# Fitting a minibinder to an organic hydroperoxide resistance regulator

A protein surface that mixes oily side chains with polar ones poses a double problem: a partner must cover the hydrocarbon without stranding the groups that need hydrogen bonds. This site, on an organic hydroperoxide resistance transcriptional regulator from Clostridia, set phenylalanines and leucines beside histidines and lysines. All structures and binding outcomes here were predictions from modelled interfaces, not measurements.

Target sequence: MTTLYLNEISDNLYLLLLSLNRHIFNPTVLTKKFNVPHSHIKVLFYLIHHGPISISKMAKELCISKPNMTPVIDKLVEEGLVTRDYDPTDRRVILIQTTPKALEFLKETQDYVKEIIKEKLSSLNDEDINTLSTSLESLLSVIKKF

Starting binder sequence: SKEYYQGIKRAGTEAYDNAMDAVSEARAEAGDDEEELKRLDEQAQQFFLLYVLFNAALVSIPEYRKYLQQ

Predicted complex (target, then binder):
């Protein structure tokens, strides 16, 4: 009995994930285009997670040559996502760090997904909204125990 | 712990890298099949969006943000 219920719950959670992905991450729904090269996004998120760092140290940690890293940094500076500043303790060293615009980019992307979700919800009547709200509260309270 | 979040960050980055490598390989195999190339570009956009959301969620965790300020 318990094993049967676990199989059913597992199947239903899997189907829920597929349904959400189909309705949210479907190309016809995702009309906003993001044309950021893979290497640029990796460098940007490295800086978000590690704070100010020199190009030499970052290149070593990302296993990217300095000649390949420099154009990526130049583009990110041009877009206002990172800055170059002298290290206040050693002016021979230039540190790269993110700007507030980098965090705004993350928030804008998150807000975009939330707007898609709100548009999907707008087609539901009040009864379905209430059902969804209570079901989500119950589901999330259980998932926190994982 | 700091190691716990670093592990999560590393796992998410590796998943994204692997997904984009798979797209790159599929693009090379598609040749000049424009319909397949378009589908692969859309898939790459989905992976990119998921990666951005993953990072946004991670940096929003108060305990993780504390470790970033060290």

The 70-residue binder laid its second helix along the target's nonpolar residues, with further contacts from the first and third helices. Each mutant was made from, and compared with, the best design so far, called the parent.

## 1. Binder Leu58

Leucine 58 to asparagine, placed in the parent, shifted predicted binding unfavorably. Leu58, on the second helix, had rested against the target's His49, and the mutant could not be positioned reliably. A small polar amide probably covered that ring less well than leucine.

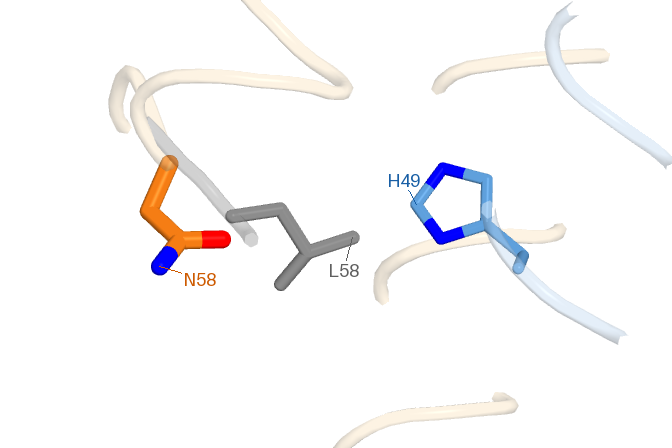
Leucine 58 to asparagine, laid onto the parent's pose by target His49, with the old side chain gray, the new one orange and target residues blue. Each close-up shows one of several predicted models, with close polar atoms joined by dashes; only those that persist from model to model count as bonds in the text.

## 2. Binder Val52

Checked in silico, valine 52 to tyrosine looked like a downgrade. Val52 had sat in the middle of the interface among the target's Phe45, Phe105 and Thr109. No dependable binding arrangement emerged, perhaps because a large phenolic ring could not fit there.

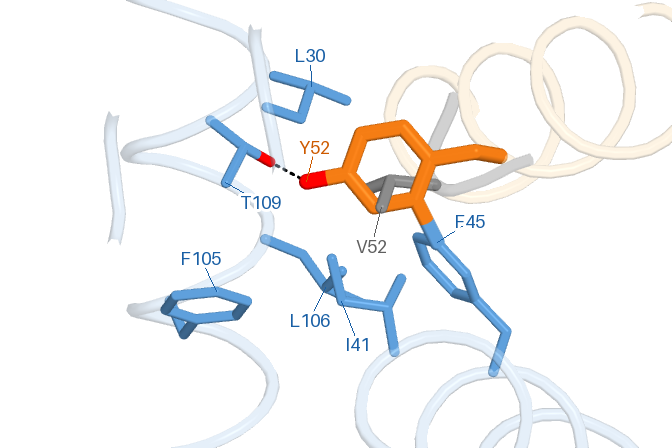
Valine 52 to tyrosine, with target Phe45, Phe105 and Thr109.

## 3. Binder Leu53 and Leu68

Leucine 53 to methionine, with leucine 68 to glutamate, rendered the binder less sticky in prediction. Leu53 had lain against the target's Phe25, Thr109, Gln110 and Val113, and Leu68, on the third helix, against its His49. The mutant's placement was uncertain, and either added flexibility or new charge could have been responsible.

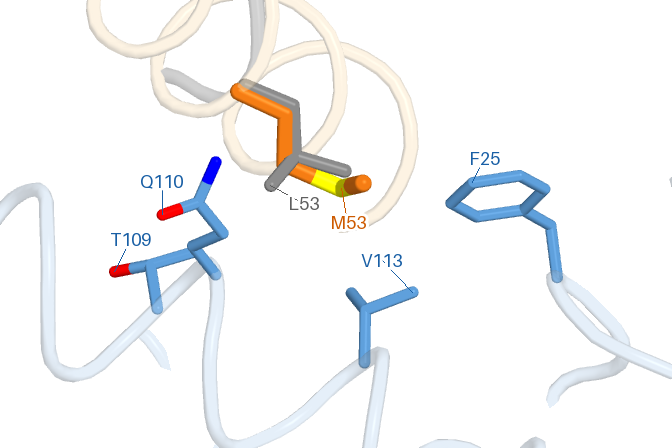
Leucine 53 to methionine, laid onto the parent's pose by target Phe25, Thr109, Gln110 and Val113.

## 4. Binder Asn55 and Tyr64

Asparagine 55 to glutamine and tyrosine 64 to threonine moved modelled binding the wrong way. Both original residues had hydrogen-bonded to the target's His49, and Asn55 had also touched its Phe45. The complex became poorly defined. Lengthening one polar side chain while shortening the other may have spoiled the geometry around the histidine.

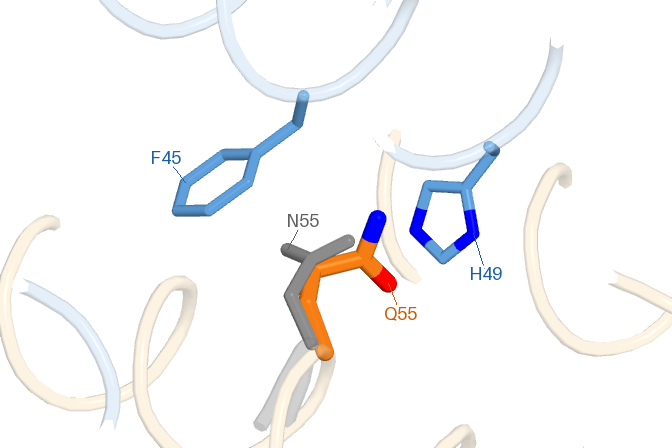
Asparagine 55 to glutamine, laid onto the parent's pose by target Phe45 and His49.

## 5. Binder Leu50, Asn55 and Val59

On computation, leucine 50 to phenylalanine, asparagine 55 to serine and valine 59 to leucine amounted to a downgrade. Leu50 had met the target's Phe25, while Val59 had only grazed its Ile48, His49 and Leu106. No reliable pose resulted. Serine may have fallen short of the target's His49, but the two enlarged side chains were also suspects.

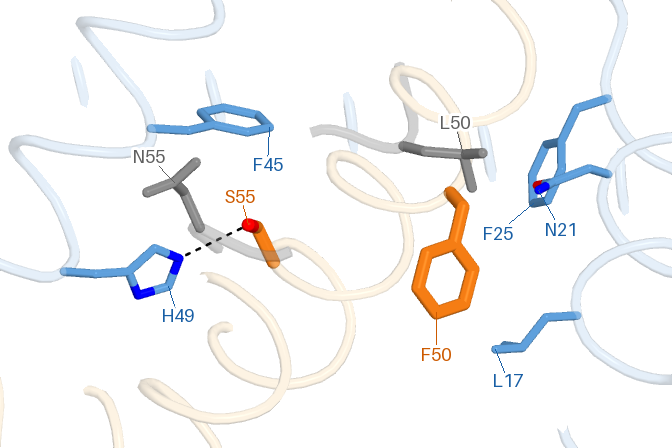
Asparagine 55 to serine and leucine 50 to phenylalanine, with target Phe25, Phe45 and His49.

## 6. Binder Val52

Valine 52 to methionine was predicted to make the binder less sticky. As with tyrosine, the model could not settle on a complex. Methionine kept the position nonpolar, so the space between the target's Phe45 and Phe105 apparently demanded a compact shape as well.

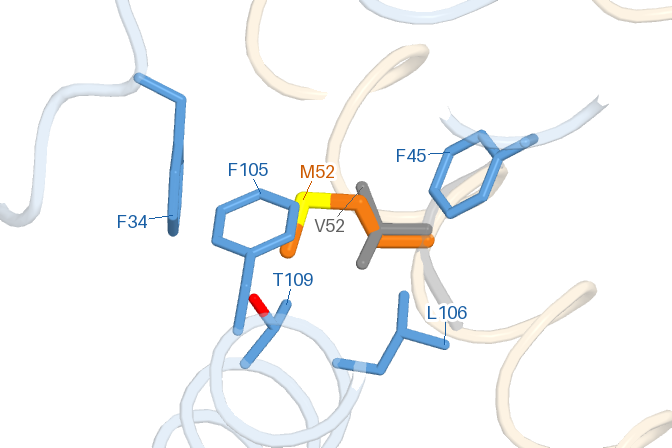
Valine 52 to methionine, laid onto the parent's pose by target Phe34, Phe45 and Phe105.

## 7. Binder Leu58 and Leu68

Leucine 58 to asparagine and leucine 68 to aspartate together shifted expected binding unfavorably. Both leucines had bordered the target's His49, and the mutant had no trustworthy pose. Since the asparagine had already fared poorly alone, the aspartate's own effect remained unknown.

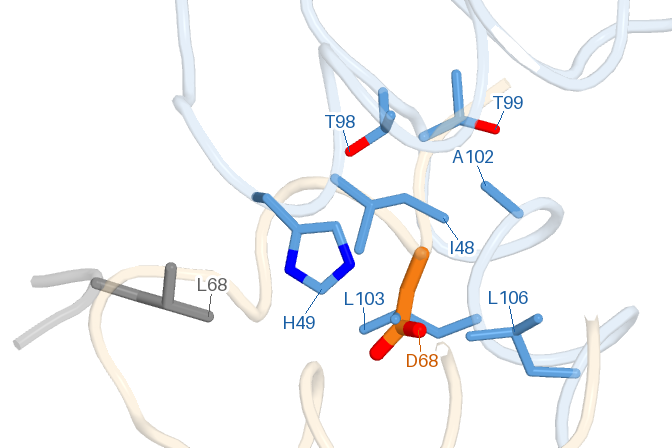
Leucine 68 to aspartate, laid onto the parent's pose by target Ile48, His49 and Leu103.

## 8. Binder Tyr64

Tested in silico, tyrosine 64 to lysine came out a downgrade. Tyrosine had offered the target's His49 both a ring to lean on and a hydrogen bond. The mutant's docking was uncertain, suggesting that a flexible, charged chain could not fill this double role.

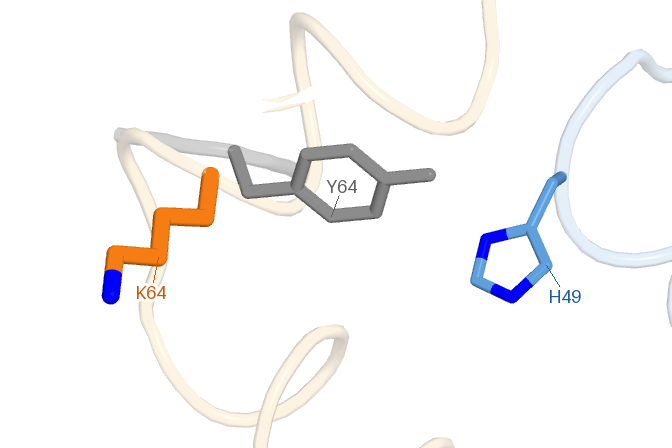
Tyrosine 64 to lysine, laid onto the parent's pose by target His49.

## 9. Binder Arg10

Arginine 10 to glutamate rendered the binder stickier in the model, and this mutant became the parent. Neither residue, on the first helix, kept steady contact with the target. Elsewhere, the target's His38 exchanged the binder's Tyr16 for its Phe48. The charge reversal may have acted at a distance, but the contacts did not explain the gain.

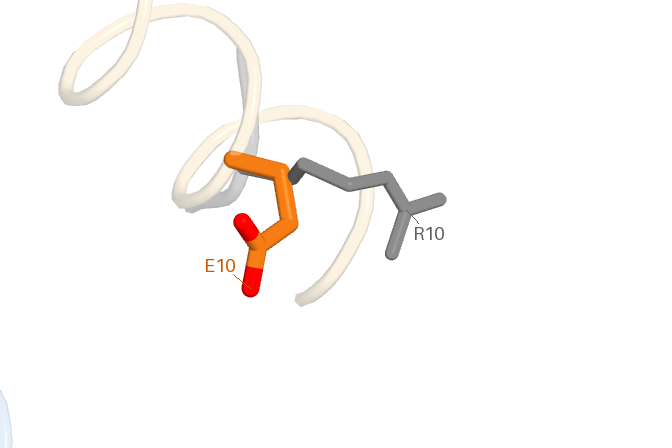
Arginine 10 to glutamate, with no target residue near enough to draw.

## 10. Binder Gln6, Lys9 and Ser24

Glutamine 6 to leucine, lysine 9 to tyrosine and serine 24 to aspartate shifted predicted binding strongly for the better, and all were carried forward. Leu6 reached the target's His49 and His50, where glutamine had made no lasting contact. Lys9 had touched both histidines and hydrogen-bonded to His50; Tyr9 instead lay against the target's Phe45 and His49 and bonded to the backbone of its Tyr46.

Position 24 stayed clear of the target, and the binder's Phe48 and Leu53 lost touch with the target's Phe105 and Phe25, respectively. Fuller coverage of the rings around the target's His49 plausibly outweighed those losses, though no mutation was tested alone.

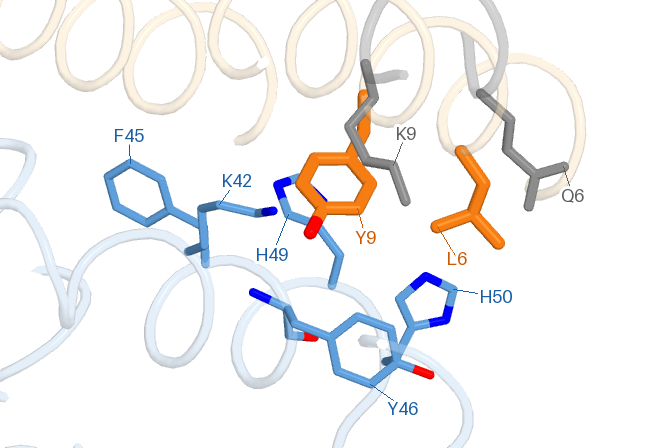
Lysine 9 to tyrosine and glutamine 6 to leucine, with target Phe45, Tyr46, His49 and His50.

## 11. Binder Leu6, Gln45 and Phe48

Checked computationally, leucine 6 to isoleucine, glutamine 45 to phenylalanine and phenylalanine 48 to leucine looked like a downgrade. Ile6 kept both histidine contacts. The new ring at position 45 touched the target's Leu30 and Thr31 but forfeited glutamine's hydrogen bonds to its His38 and Lys32 backbone. The binder's positions 45, 48 and 49 all lost the target's Phe34, so both polar anchoring and aromatic packing may have suffered.

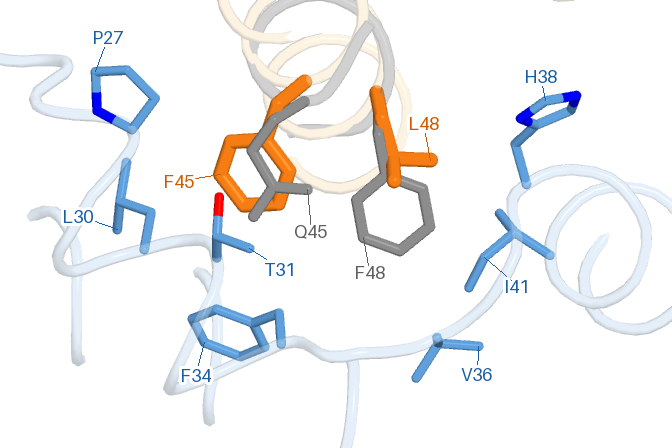
Glutamine 45 to phenylalanine and phenylalanine 48 to leucine, with target Leu30, Phe34, His38 and Ile41.

## 12. Binder Asp17, Phe48 and Leu49

Aspartate 17 to leucine, phenylalanine 48 to tyrosine and leucine 49 to alanine left the binder less sticky by prediction. Leu17 still touched the target's Lys42 but could not keep the salt bridge. Tyr48 bonded to the target's Val36 backbone while losing its Phe34, and Ala49 traded the target's Phe25 and Phe34 for Pro27 and Leu30. The new contacts apparently did not repay the lost ion pair and packing.

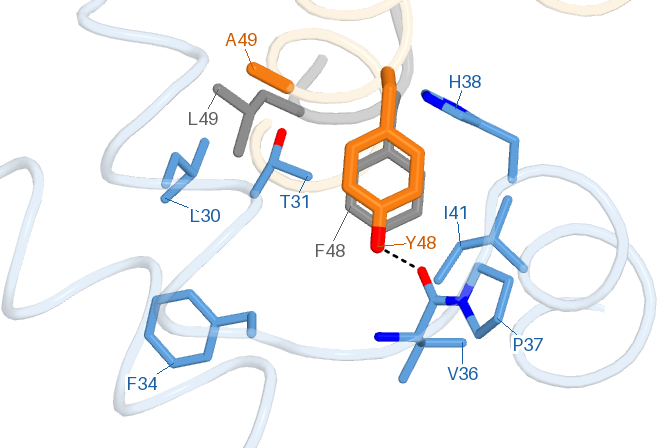
Phenylalanine 48 to tyrosine and leucine 49 to alanine, with target Leu30, Phe34, Val36 and His38.

## 13. Binder Gln46 and Val52

Glutamine 46 to lysine and valine 52 to isoleucine shifted modelled binding favorably, giving a new parent. Lys46 preserved glutamine's hydrogen bond to the target's Asn21 and its contact with Phe25. Ile52 kept the target's Phe45, Phe105 and Thr109 and exchanged Ile41 for Phe34, while the binder's Gln45 gained a bond to the target's Val29 backbone. Unlike tyrosine or methionine, isoleucine retained valine's β-branching, which may have suited the space, although the credit could not be divided between the mutations.

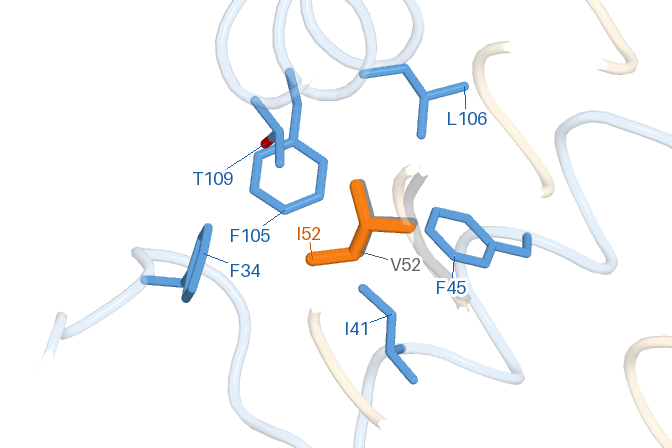
Valine 52 to isoleucine, with target Phe34, Phe45, Phe105 and Thr109.

## 14. Binder Tyr64

In silico, tyrosine 64 to glutamine appeared to be a downgrade. Glutamine kept neither the hydrogen bond nor the packing with the target's His49, though the binder's Tyr9 picked up the target's His50. As with lysine, hydrogen-bonding ability seemed insufficient without tyrosine's rigid reach.

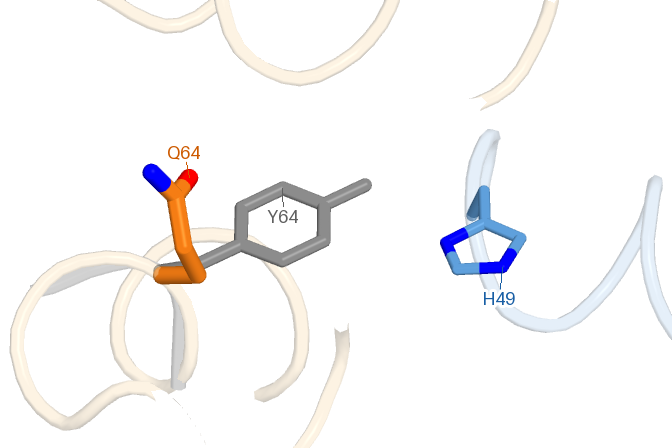
Tyrosine 64 to glutamine, with target His49.

## 15. Binder Lys2, Thr13 and Lys46

Lysine 2 to leucine, threonine 13 to isoleucine and lysine 46 to leucine made the binder far less sticky in the model. Positions 2 and 13 were marginal to the interface before and after. Leu46 still met the target's Phe25 but could not bond to its Asn21. The binder's Tyr9 and Gln45 also lost their bonds to the target's Tyr46 and Val29 backbones, suggesting a wider loss of polar anchoring.

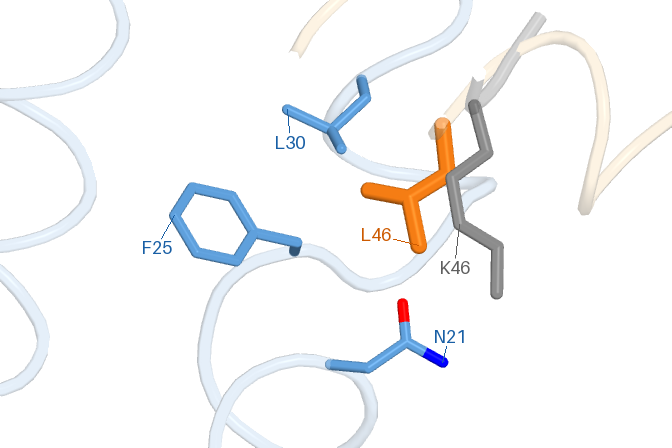
Lysine 46 to leucine, with target Asn21, Phe25 and Leu30.

## 16. Binder Tyr16, Ala44 and Asn55

Tyrosine 16 to histidine, alanine 44 to histidine and asparagine 55 to phenylalanine shifted predicted binding sharply for the worse. Tyr16 had covered the target's Ile41, Ala44 had brushed its His38, and Asn55 had lain against its Phe45 and Leu106 while bonding to His49. No credible pose remained. Phenylalanine could not supply that bond, and added bulk at position 44 or 55 may have caused crowding.

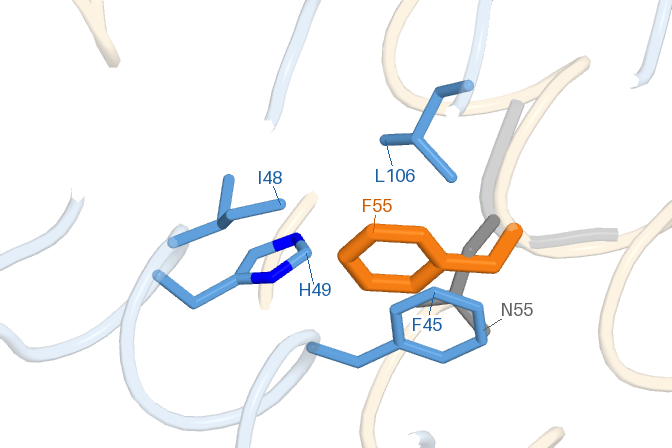
Asparagine 55 to phenylalanine, with target Phe45, Ile48, His49 and Leu106.

## 17. Binder Tyr9 and Gln45

Evaluated by computation, tyrosine 9 to phenylalanine with glutamine 45 to phenylalanine looked like a downgrade. Phe9 spread across the target's Phe45, Tyr46, His49 and His50 but lacked the hydroxyl that had bonded to the backbone. The ring at position 45 met the target's Leu30 and Phe34, surrendering bonds to its Val29 and Lys32 backbones. Broader packing seemed a poor exchange for these hydrogen bonds.

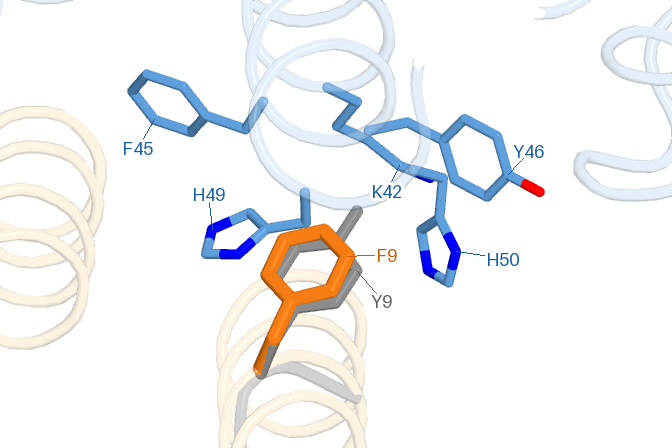
Tyrosine 9 to phenylalanine, with target Phe45, Tyr46, His49 and His50.

## 18. Binder Lys2 and Val59

Lysine 2 to tryptophan and valine 59 to alanine rendered the binder much less sticky in prediction. Lys2 had grazed the target's His49, whereas Trp2 found no steady partner. Ala59, like valine, touched the target's Leu106, presumably with less surface. The binder's Gln45 lost its bond to the target's Val29 backbone as other contacts came and went, but these shifts did not clearly explain so large a drop.

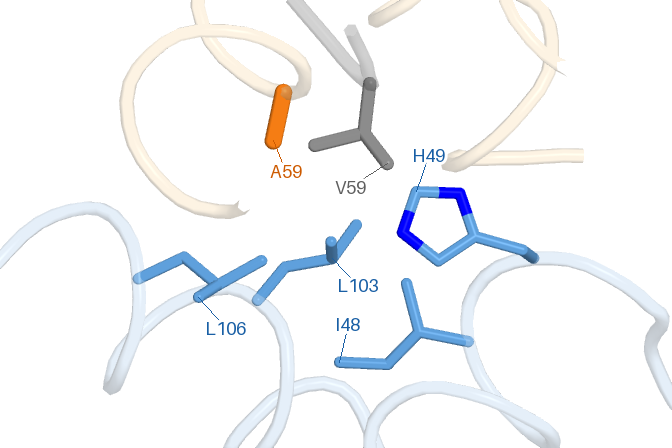
Valine 59 to alanine, with target Ile48, His49, Leu103 and Leu106.

## What the predictions favored

The best design was mutant 13, which carried Leu6, Tyr9, Glu10, Asp24, Lys46 and Ile52. It had a confidently modelled interface and was predicted to bind far better than the starting design.

Final binder sequence: SKEYYLGIYEAGTEAYDNAMDAVDEARAEAGDDEEELKRLDEQAQKFFLLYILFNAALVSIPEYRKYLQQ

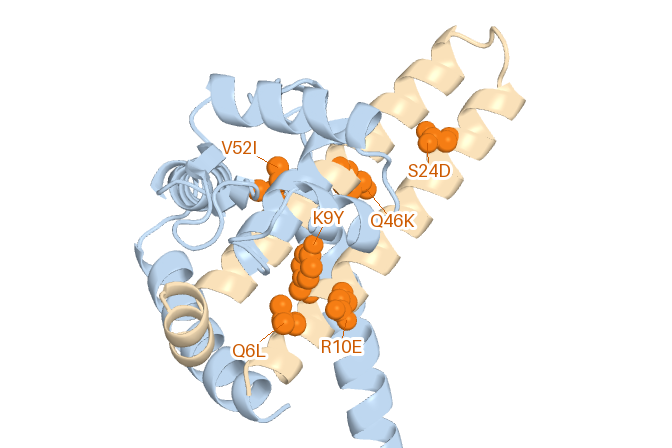
The final complex, with the target pale blue, the binder pale orange and side chains that differ from the start as orange spheres.

The predictions favored a nonpolar second helix, with the binder's Phe48, Leu49, Leu50, Ile52, Leu53 and Val59 covering the target's Phe25, Phe34, Phe45, Phe105, Leu106 and Val113. Position 52 suited a compact, β-branched side chain. Around the target's His49, they favored leucines at binder positions 6 and 58, together with residues that both packed and hydrogen-bonded: Tyr9, Asn55 and Tyr64.

At the edges, the preferred designs paired the binder's Asp17 with the target's Lys42, Gln45 with the target's backbone, and Lys46 with the target's Asn21, although these positions were changed only in combination. Glutamate was favored over arginine at binder position 10 without any steady contact.

The predictions argued against long or aromatic side chains at binder position 52, a small polar residue at 58, losing the tyrosine at 64, and trading polar anchors for hydrocarbon.